The target is prefoldin subunit alpha from Halalkalicoccus paucihalophilus.

Target sequence: MSMGGASPELQELSQQLQELDAQQNALEDEVESLQDEQAEITDAVSALDSLETGSTVQVPVGGGAYVRATVDDIDEVIVDVGGGFAAEQKRDDATETLQAKRNTLSERIDEIEAEIDEVSAEIDEVEQRAQQVQQQSQQQAMQQLQQQQNDEQ

Starting minibinder: MSYEEIYEAAIEAKEEIQNLIASGGELVRDLFKLMLEVAAEKYGLSPRELKKERKERRKDEEFREDVYEVLKAVKRGEDVEEALRRVKRRR

Predicted starting complex, target first:
């Protein structure tokens, strides 16, 4: 029995915890990215409500650069509608499409939150097993030490 | 953690926030995470407590709106501390 080393089982359980933690962090990152997309959609809906034909906007062209442009027709809004397609819509229809997209993201977020909860439960199970293994190792070592003391008397 | 505790920690870490945004950090997610991490460090939260706080703040629409507003304001050239104090006052 090694007096100073972690057991192979504890080492395996520790590795499992690292992998589960990494998986949970990746899922949390995905939820938060979808929430960022929802915030952009909310901002877009607000912009559609406040912009008019003739409004001046700043359009990003990359590299942190913008060009100033005017809205040609606020009732010609181009919205991604899924499947790699975009549609030209009136302002109110575009708002409805964007709100539907936001709701779809909420459903996806709920699915991923359920996956996070499953990983959390798995983490709890592995942590409980590691605690059991450590307690058993301590109990076994104390019994062997006590028996060794009794035999040497 | 309270909104006040989170925003005070962020104000103390304003240089880290400025560096994140200046280095091309364009995601609200990155600022969200940094703000919670600096608050957790200041107030001594364990990794498990930070994960619990992160989960609760993902569901906190007011907090996420504030983080998004700070990011947009600083990208427009507003001072980080000024933006943070504005959202703090609102809460």
């Amino acid at each position: 029995m090694s007096m100073g080393g972690a057991s192979p089982e504890l080492q395996e359980l520790s590795q499992q915890l690292q992998e589960l933690d990494a998986q949970q962090n990746a899922l949390e990152d995905e939820v938060e990215s979808l929430q960022d997309e929802q915030a952009e959609i909310t901002d877009a809906v607000s912009a559609l409500d406040s912009l008019e034909t003739g409004s001046t906007v700043q359009v990003p062209v990359g590299g942190g650069a913008y060009v100033r442009a005017t809205v040609d027709d606020i009732d010609e809004v181009i919205v991604d509608v899924g499947g790699g397609f975009a549609a030209e819509q009136k302002r109110d229809d575009a708002t409805e499409t964007l709100q539907a997209k936001r709701n779809t993201l909420s459903e996806r977020i709920d699915e991923i939150e359920a996956e996070i909860d499953e990983v959390s439960a798995e983490i709890d199970e592995v942590e409980q097993r590691a605690q059991q293994v450590q307690q058993q190792s301590q109990q076994q070592a104390m019994q062997q030490l006590q028996q060794q003391q009794n035999d040497e008397q | 953690m309270s909104y006040e505790e989170i925003y005070e920690a962020a104000i103390e870490a304003k240089e880290e926030i400025q560096n994140l945004i200046a280095s091309g950090g364009e995601l609200v997610r990155d600022l969200f995470k940094l703000m919670l991490e600096v608050a957790a460090e200041k107030y001594g939260l364990s990794p498990r407590e930070l994960k619990k706080e992160r989960k609760e703040r993902r569901k906190d629409e007011e907090f996420r709106e504030d983080v998004y507003e700070v990011l947009k304001a600083v990208k427009r050239g507003e001072d980080v501390e000024e933006a943070l104090r504005r959202v703090k006052r609102r809460r």

Every structure and outcome here comes from computation rather than measurement.

## Mutant 1: Lys33, Lys51, Lys55

The binder gets methionine in place of Lys33 and arginine in place of both Lys51 and Lys55, a combination predicted to be harmless. Met33 gives up a salt bridge to the target's Asp29, while the arginines keep their predecessors' bridges and also reach target Glu127, Ile116 and Ser120. Gains and losses may cancel, and the starting design stays.

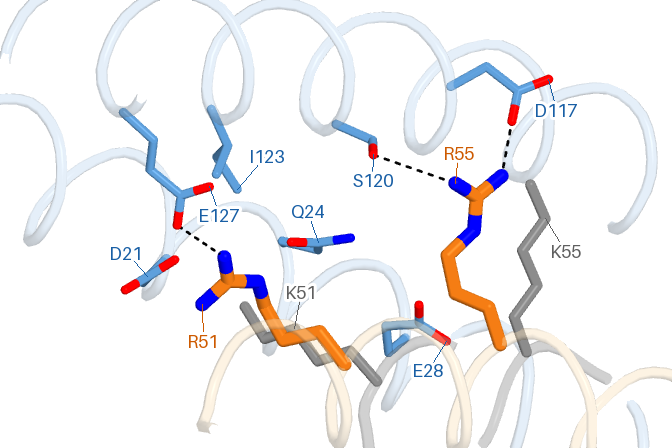
Arginine in place of Lys51 and Lys55, with old side chains gray, new ones orange, and target residues, including Asp21, Asp117 and Glu127, blue. The close-ups each come from a single predicted structure, whose polar contacts are dashed; a bond that most other predictions lack is treated as absent in the text.

## Mutant 2: Val28, Arg29, Phe32

With arginine in place of Val28 and Phe32, and lysine in place of Arg29, this mutant is expected to be a stronger binder. Val28 only grazed the target and Phe32 rested against its Glu32; the arginines form salt bridges to target Glu40 and Asp36, respectively. Lys29 preserves the old contacts.

Positive charge probably suits this acidic patch, although some bridges elsewhere disappear. All three mutations carry forward in the best design so far.

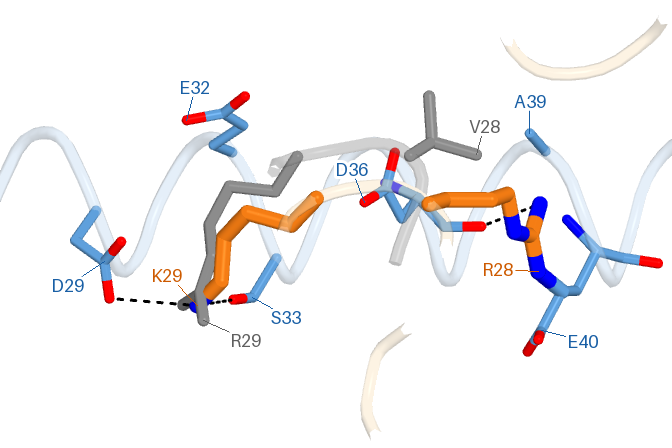
Lysine in place of Arg29 and arginine in place of Val28, beside target Asp29, Asp36 and Glu40.

## Mutant 3: Arg54, Arg58, Arg76

Histidine in place of Arg54, serine in place of Arg58 and glutamine in place of Arg76 are together predicted to be very harmful. The mutant cannot be reliably placed on the target. Arg54 had bridged to target Asp29 and Glu32, and Arg58 to Glu28 and Glu113, so losing those charge pairs is a plausible cause.

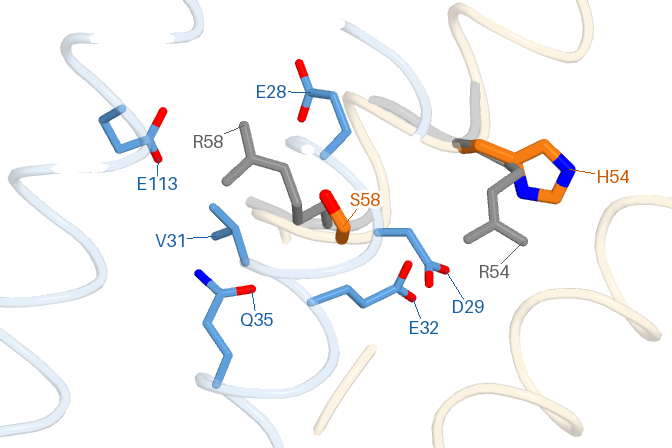
Serine in place of Arg58 and histidine in place of Arg54, overlaid on the earlier pose near target Glu28 and Glu32.

## Mutant 4: Arg32, Lys55, Lys75

Threonine in place of Arg32, arginine in place of Lys55 and tyrosine in place of Lys75 are expected to make a much weaker binder. No convincing bound arrangement emerges. Threonine cannot reproduce Arg32's salt bridge to target Asp36, though the other mutations may contribute.

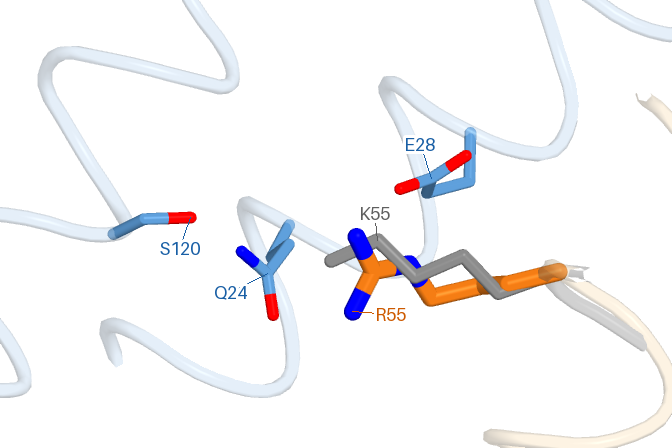
Arginine in place of Lys55, overlaid on the earlier pose near target Gln24, Glu28 and Ser120.

## Mutant 5: Arg28, Arg58, Lys59

Combining alanine in place of Arg28, serine in place of Arg58 and glutamate in place of Lys59 is predicted to be very harmful. The new contacts are uncertain, but the mutant removes arginines that paired with target Glu40, Glu28 and Glu113, and adds a negative charge that the target may repel.

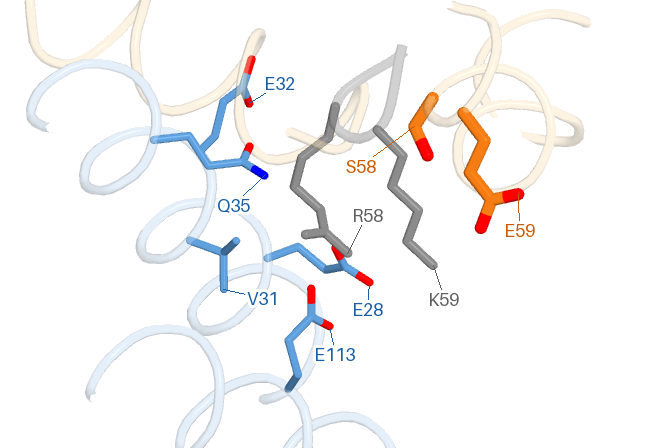
Serine in place of Arg58 and glutamate in place of Lys59, overlaid on the earlier pose near target Glu28 and Glu113.

## Mutant 6: Glu26, Lys29, Arg32

With asparagine in place of Glu26, leucine in place of Lys29 and glutamate in place of Arg32, a far weaker binder is expected. Its position on the target is unresolved. Leucine lacks the polar tip of Lys29, which hydrogen-bonded to target Ser33, and the new glutamate would probably repel target Asp36, formerly Arg32's partner.

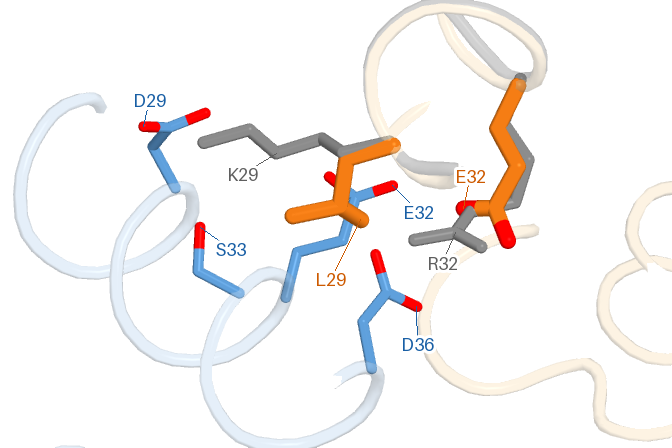
Leucine in place of Lys29 and glutamate in place of Arg32, overlaid on the earlier pose near target Ser33 and Asp36.

## Mutant 7: Arg64, Tyr68, Arg76

Serine in place of Arg64, isoleucine in place of Tyr68 and glutamate in place of Arg76 are jointly predicted to be very harmful. The binder's fourth helix loses contact with target Gln35 and Asp43, perhaps because the shorter side chains at 64 and 68 cannot reach. Farther off, binder Arg28 loses its bridge to target Glu40.

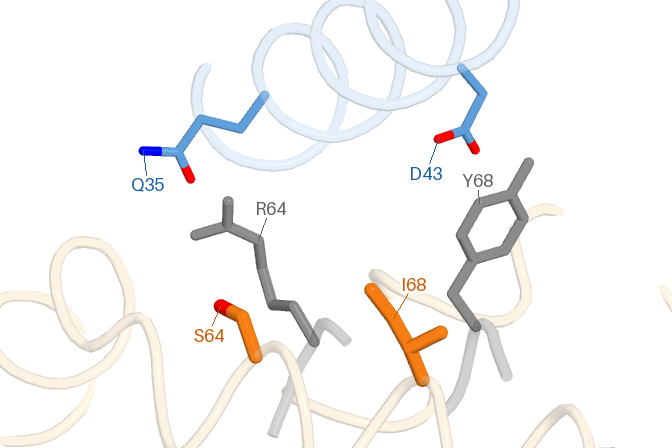
Isoleucine in place of Tyr68 and serine in place of Arg64, with target Gln35 and Asp43.

## Mutant 8: Lys75

Tryptophan in place of Lys75 is predicted to be harmless. The lysine, on the fourth helix, had no stable partner, whereas tryptophan lies against target Tyr66 and hydrogen-bonds to it. The added contact brings no clear benefit, and the mutation is not kept.

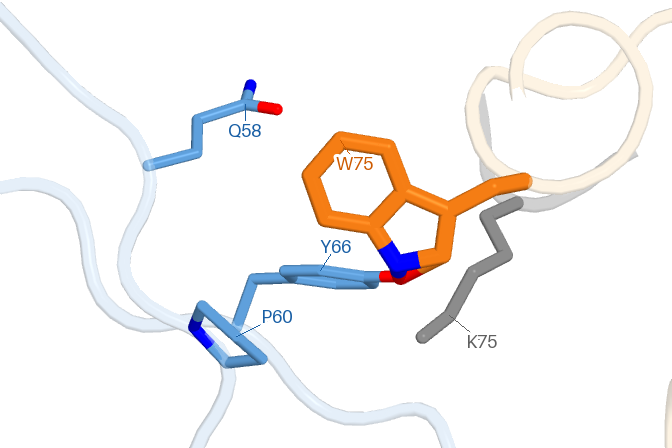
Tryptophan in place of Lys75, with target Gln58, Pro60 and Tyr66.

## Mutant 9: Lys75 again

Alanine in place of Lys75 is expected to leave binding about the same. Neither residue holds a contact with the target, which suggests a tolerant position outside the main interface. Lysine stays.

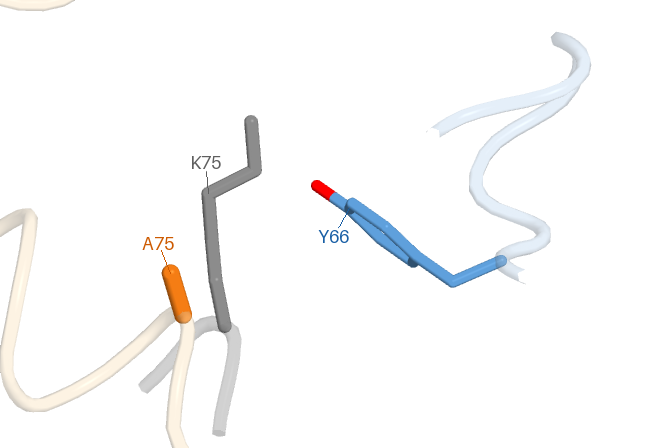
Alanine in place of Lys75, with target Tyr66.

## Mutant 10: Arg28, Arg54, Arg64

Tyrosine in place of Arg28, histidine in place of Arg54 and methionine in place of Arg64 are expected to give a much weaker binder. No dependable complex is predicted. The arginines had supplied bridges to target Glu40, Asp29 and Glu32 and packing against its Gln35. Lost positive charge is a likely cause, but no single mutation can be blamed.

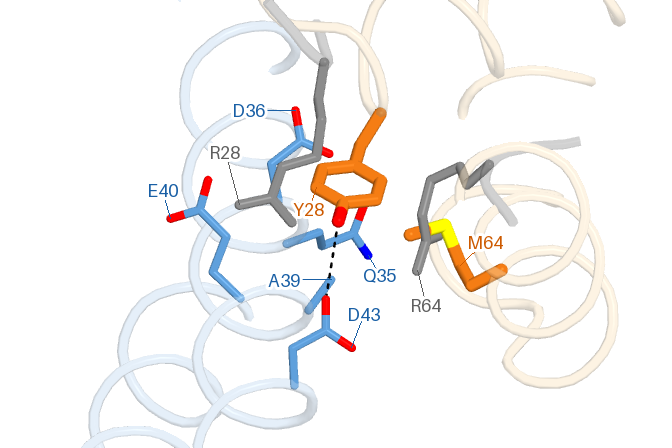
Tyrosine in place of Arg28 and methionine in place of Arg64, overlaid on the earlier pose near target Gln35, Asp36 and Glu40.

## Mutant 11: Lys51

Threonine in place of Lys51 is predicted to be helpful. This third-helix position gives up its salt bridge to target Asp21, keeps a hydrogen bond to Asn25 and now nestles against Gln24. A compact polar residue may fit these neutral amides better. Although binder Arg28 also loses its bridge to target Glu40, this becomes the best design so far.

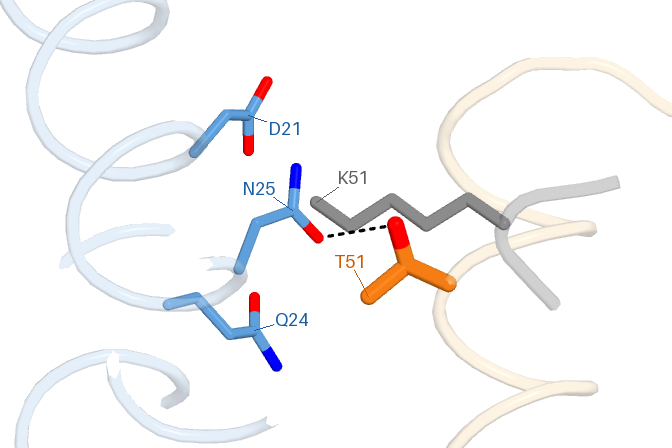
Threonine in place of Lys51, beside target Asp21, Gln24 and Asn25.

## Mutant 12: Lys55

With histidine in place of Lys55, the design is expected to be a stronger binder. In the best design so far, the lysine lies against target Glu28 and bridges to Asp117. Histidine trades that bridge for a hydrogen bond to Glu28, while binder Thr51 gains packing and Lys29 gains a bridge to target Asp29. The shorter side chain may let the helices settle together. The mutation is kept.

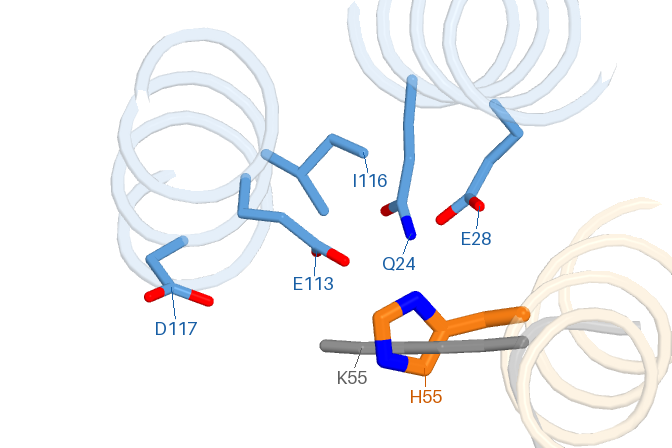
Histidine in place of Lys55, with target Gln24, Glu28 and Asp117.

## Mutant 13: Arg28, Arg54, Lys59

Alanine in place of Arg28, lysine in place of Arg54 and glutamate in place of Lys59 are predicted to be very harmful as a set, leaving the binder's placement uncertain. Alanine cannot keep Arg28's current bridge to target Asp43, and lysine may not match Arg54's reach across target Asn25, Asp29 and Glu32. The charge reversal at 59 could also matter.

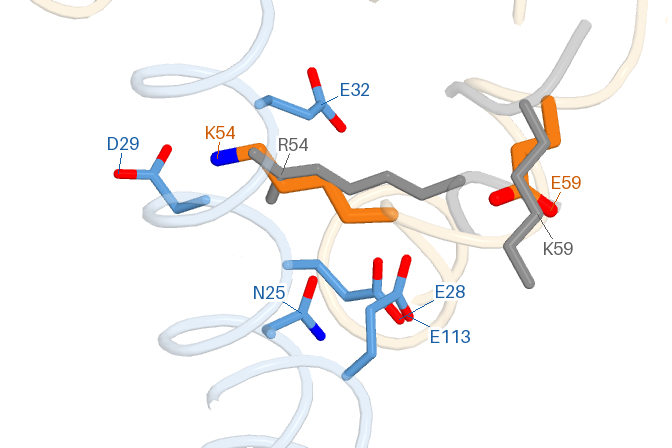
Lysine in place of Arg54 and glutamate in place of Lys59, overlaid on the earlier pose near target Asp29, Glu32 and Glu113.

## Mutant 14: Lys59

Leucine in place of Lys59 is expected to make a far weaker binder, with no trustworthy fit to the target. The lysine only brushes target Glu113, so direct contacts do not explain the drop. Longer-range attraction to the acidic surface is one possibility.

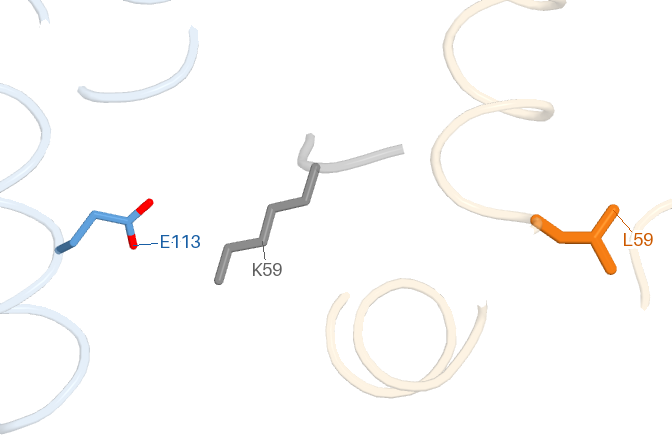
Leucine in place of Lys59, overlaid on the earlier pose near target Glu113.

## Mutant 15: Arg48

Tryptophan in place of Arg48 is predicted to be very harmful. Arginine bridged to target Asp21, hydrogen-bonded to Gln24 and leaned on Ile123; tryptophan rests against Leu17 instead. Binder Arg54 and Arg64 also lose packing, suggesting that the bulky neutral ring disturbs the wider interface.

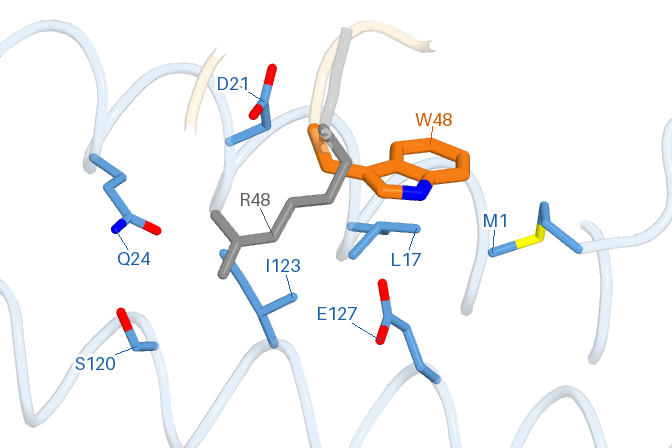
Tryptophan in place of Arg48, with target Leu17, Asp21, Gln24 and Ile123.

## Mutant 16: Lys59 again

With phenylalanine in place of Lys59, a much weaker binder is expected, and its bound position is unclear. The lysine's faint contact with target Glu113 again explains little. As with leucine, exchanging a charge for a hydrophobic group may be the problem.

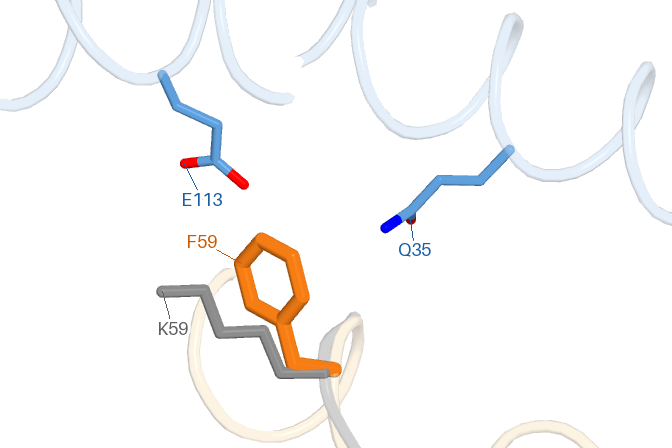
Phenylalanine in place of Lys59, overlaid on the earlier pose near target Gln35 and Glu113.

## What this target wants

The best design overall is mutant 12: MSYEEIYEAAIEAKEEIQNLIASGGELRKDLRKLMLEVAAEKYGLSPRELTKERHERRKDEEFREDVYEVLKAVKRGEDVEEALRRVKRRR

It carries Arg28, Lys29, Arg32, Thr51 and His55, and is expected to be a much stronger binder than the starting design.

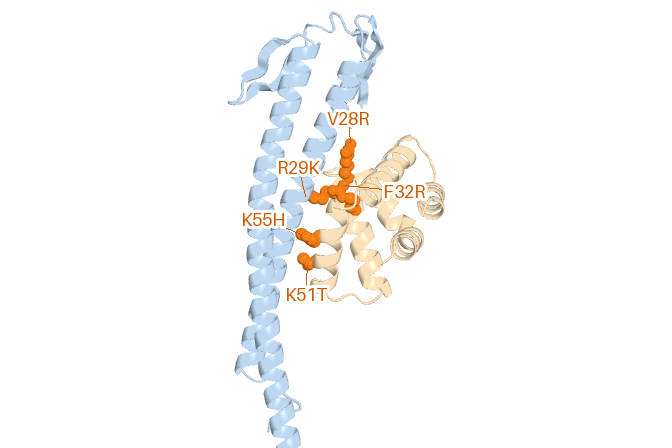
The final complex, with the target pale blue, the binder pale orange and side chains that differ from the start as orange spheres.

The predictions favor a positively charged face against the target's acidic helices. On the binder's second helix, Arg28, Lys29 and Arg32 pair with target Asp43, Asp29, Glu32 and Asp36. Arg48, Arg54 and Arg58 on the third helix, and Arg64 on the fourth, combine salt bridges with packing. Most of these were changed only in groups, so their individual importance is inferred.

Charge is not favored everywhere. At binder positions 51 and 55, threonine and histidine, which pack and hydrogen-bond at short range, are predicted to beat lysine. Position 75 accepts small and large side chains alike.

The predictions argue against stripping away interface arginines, adding acidic residues near the target, or putting large hydrophobic side chains at binder positions 48 and 59. They favor keeping Lys59, even though it makes so little direct contact.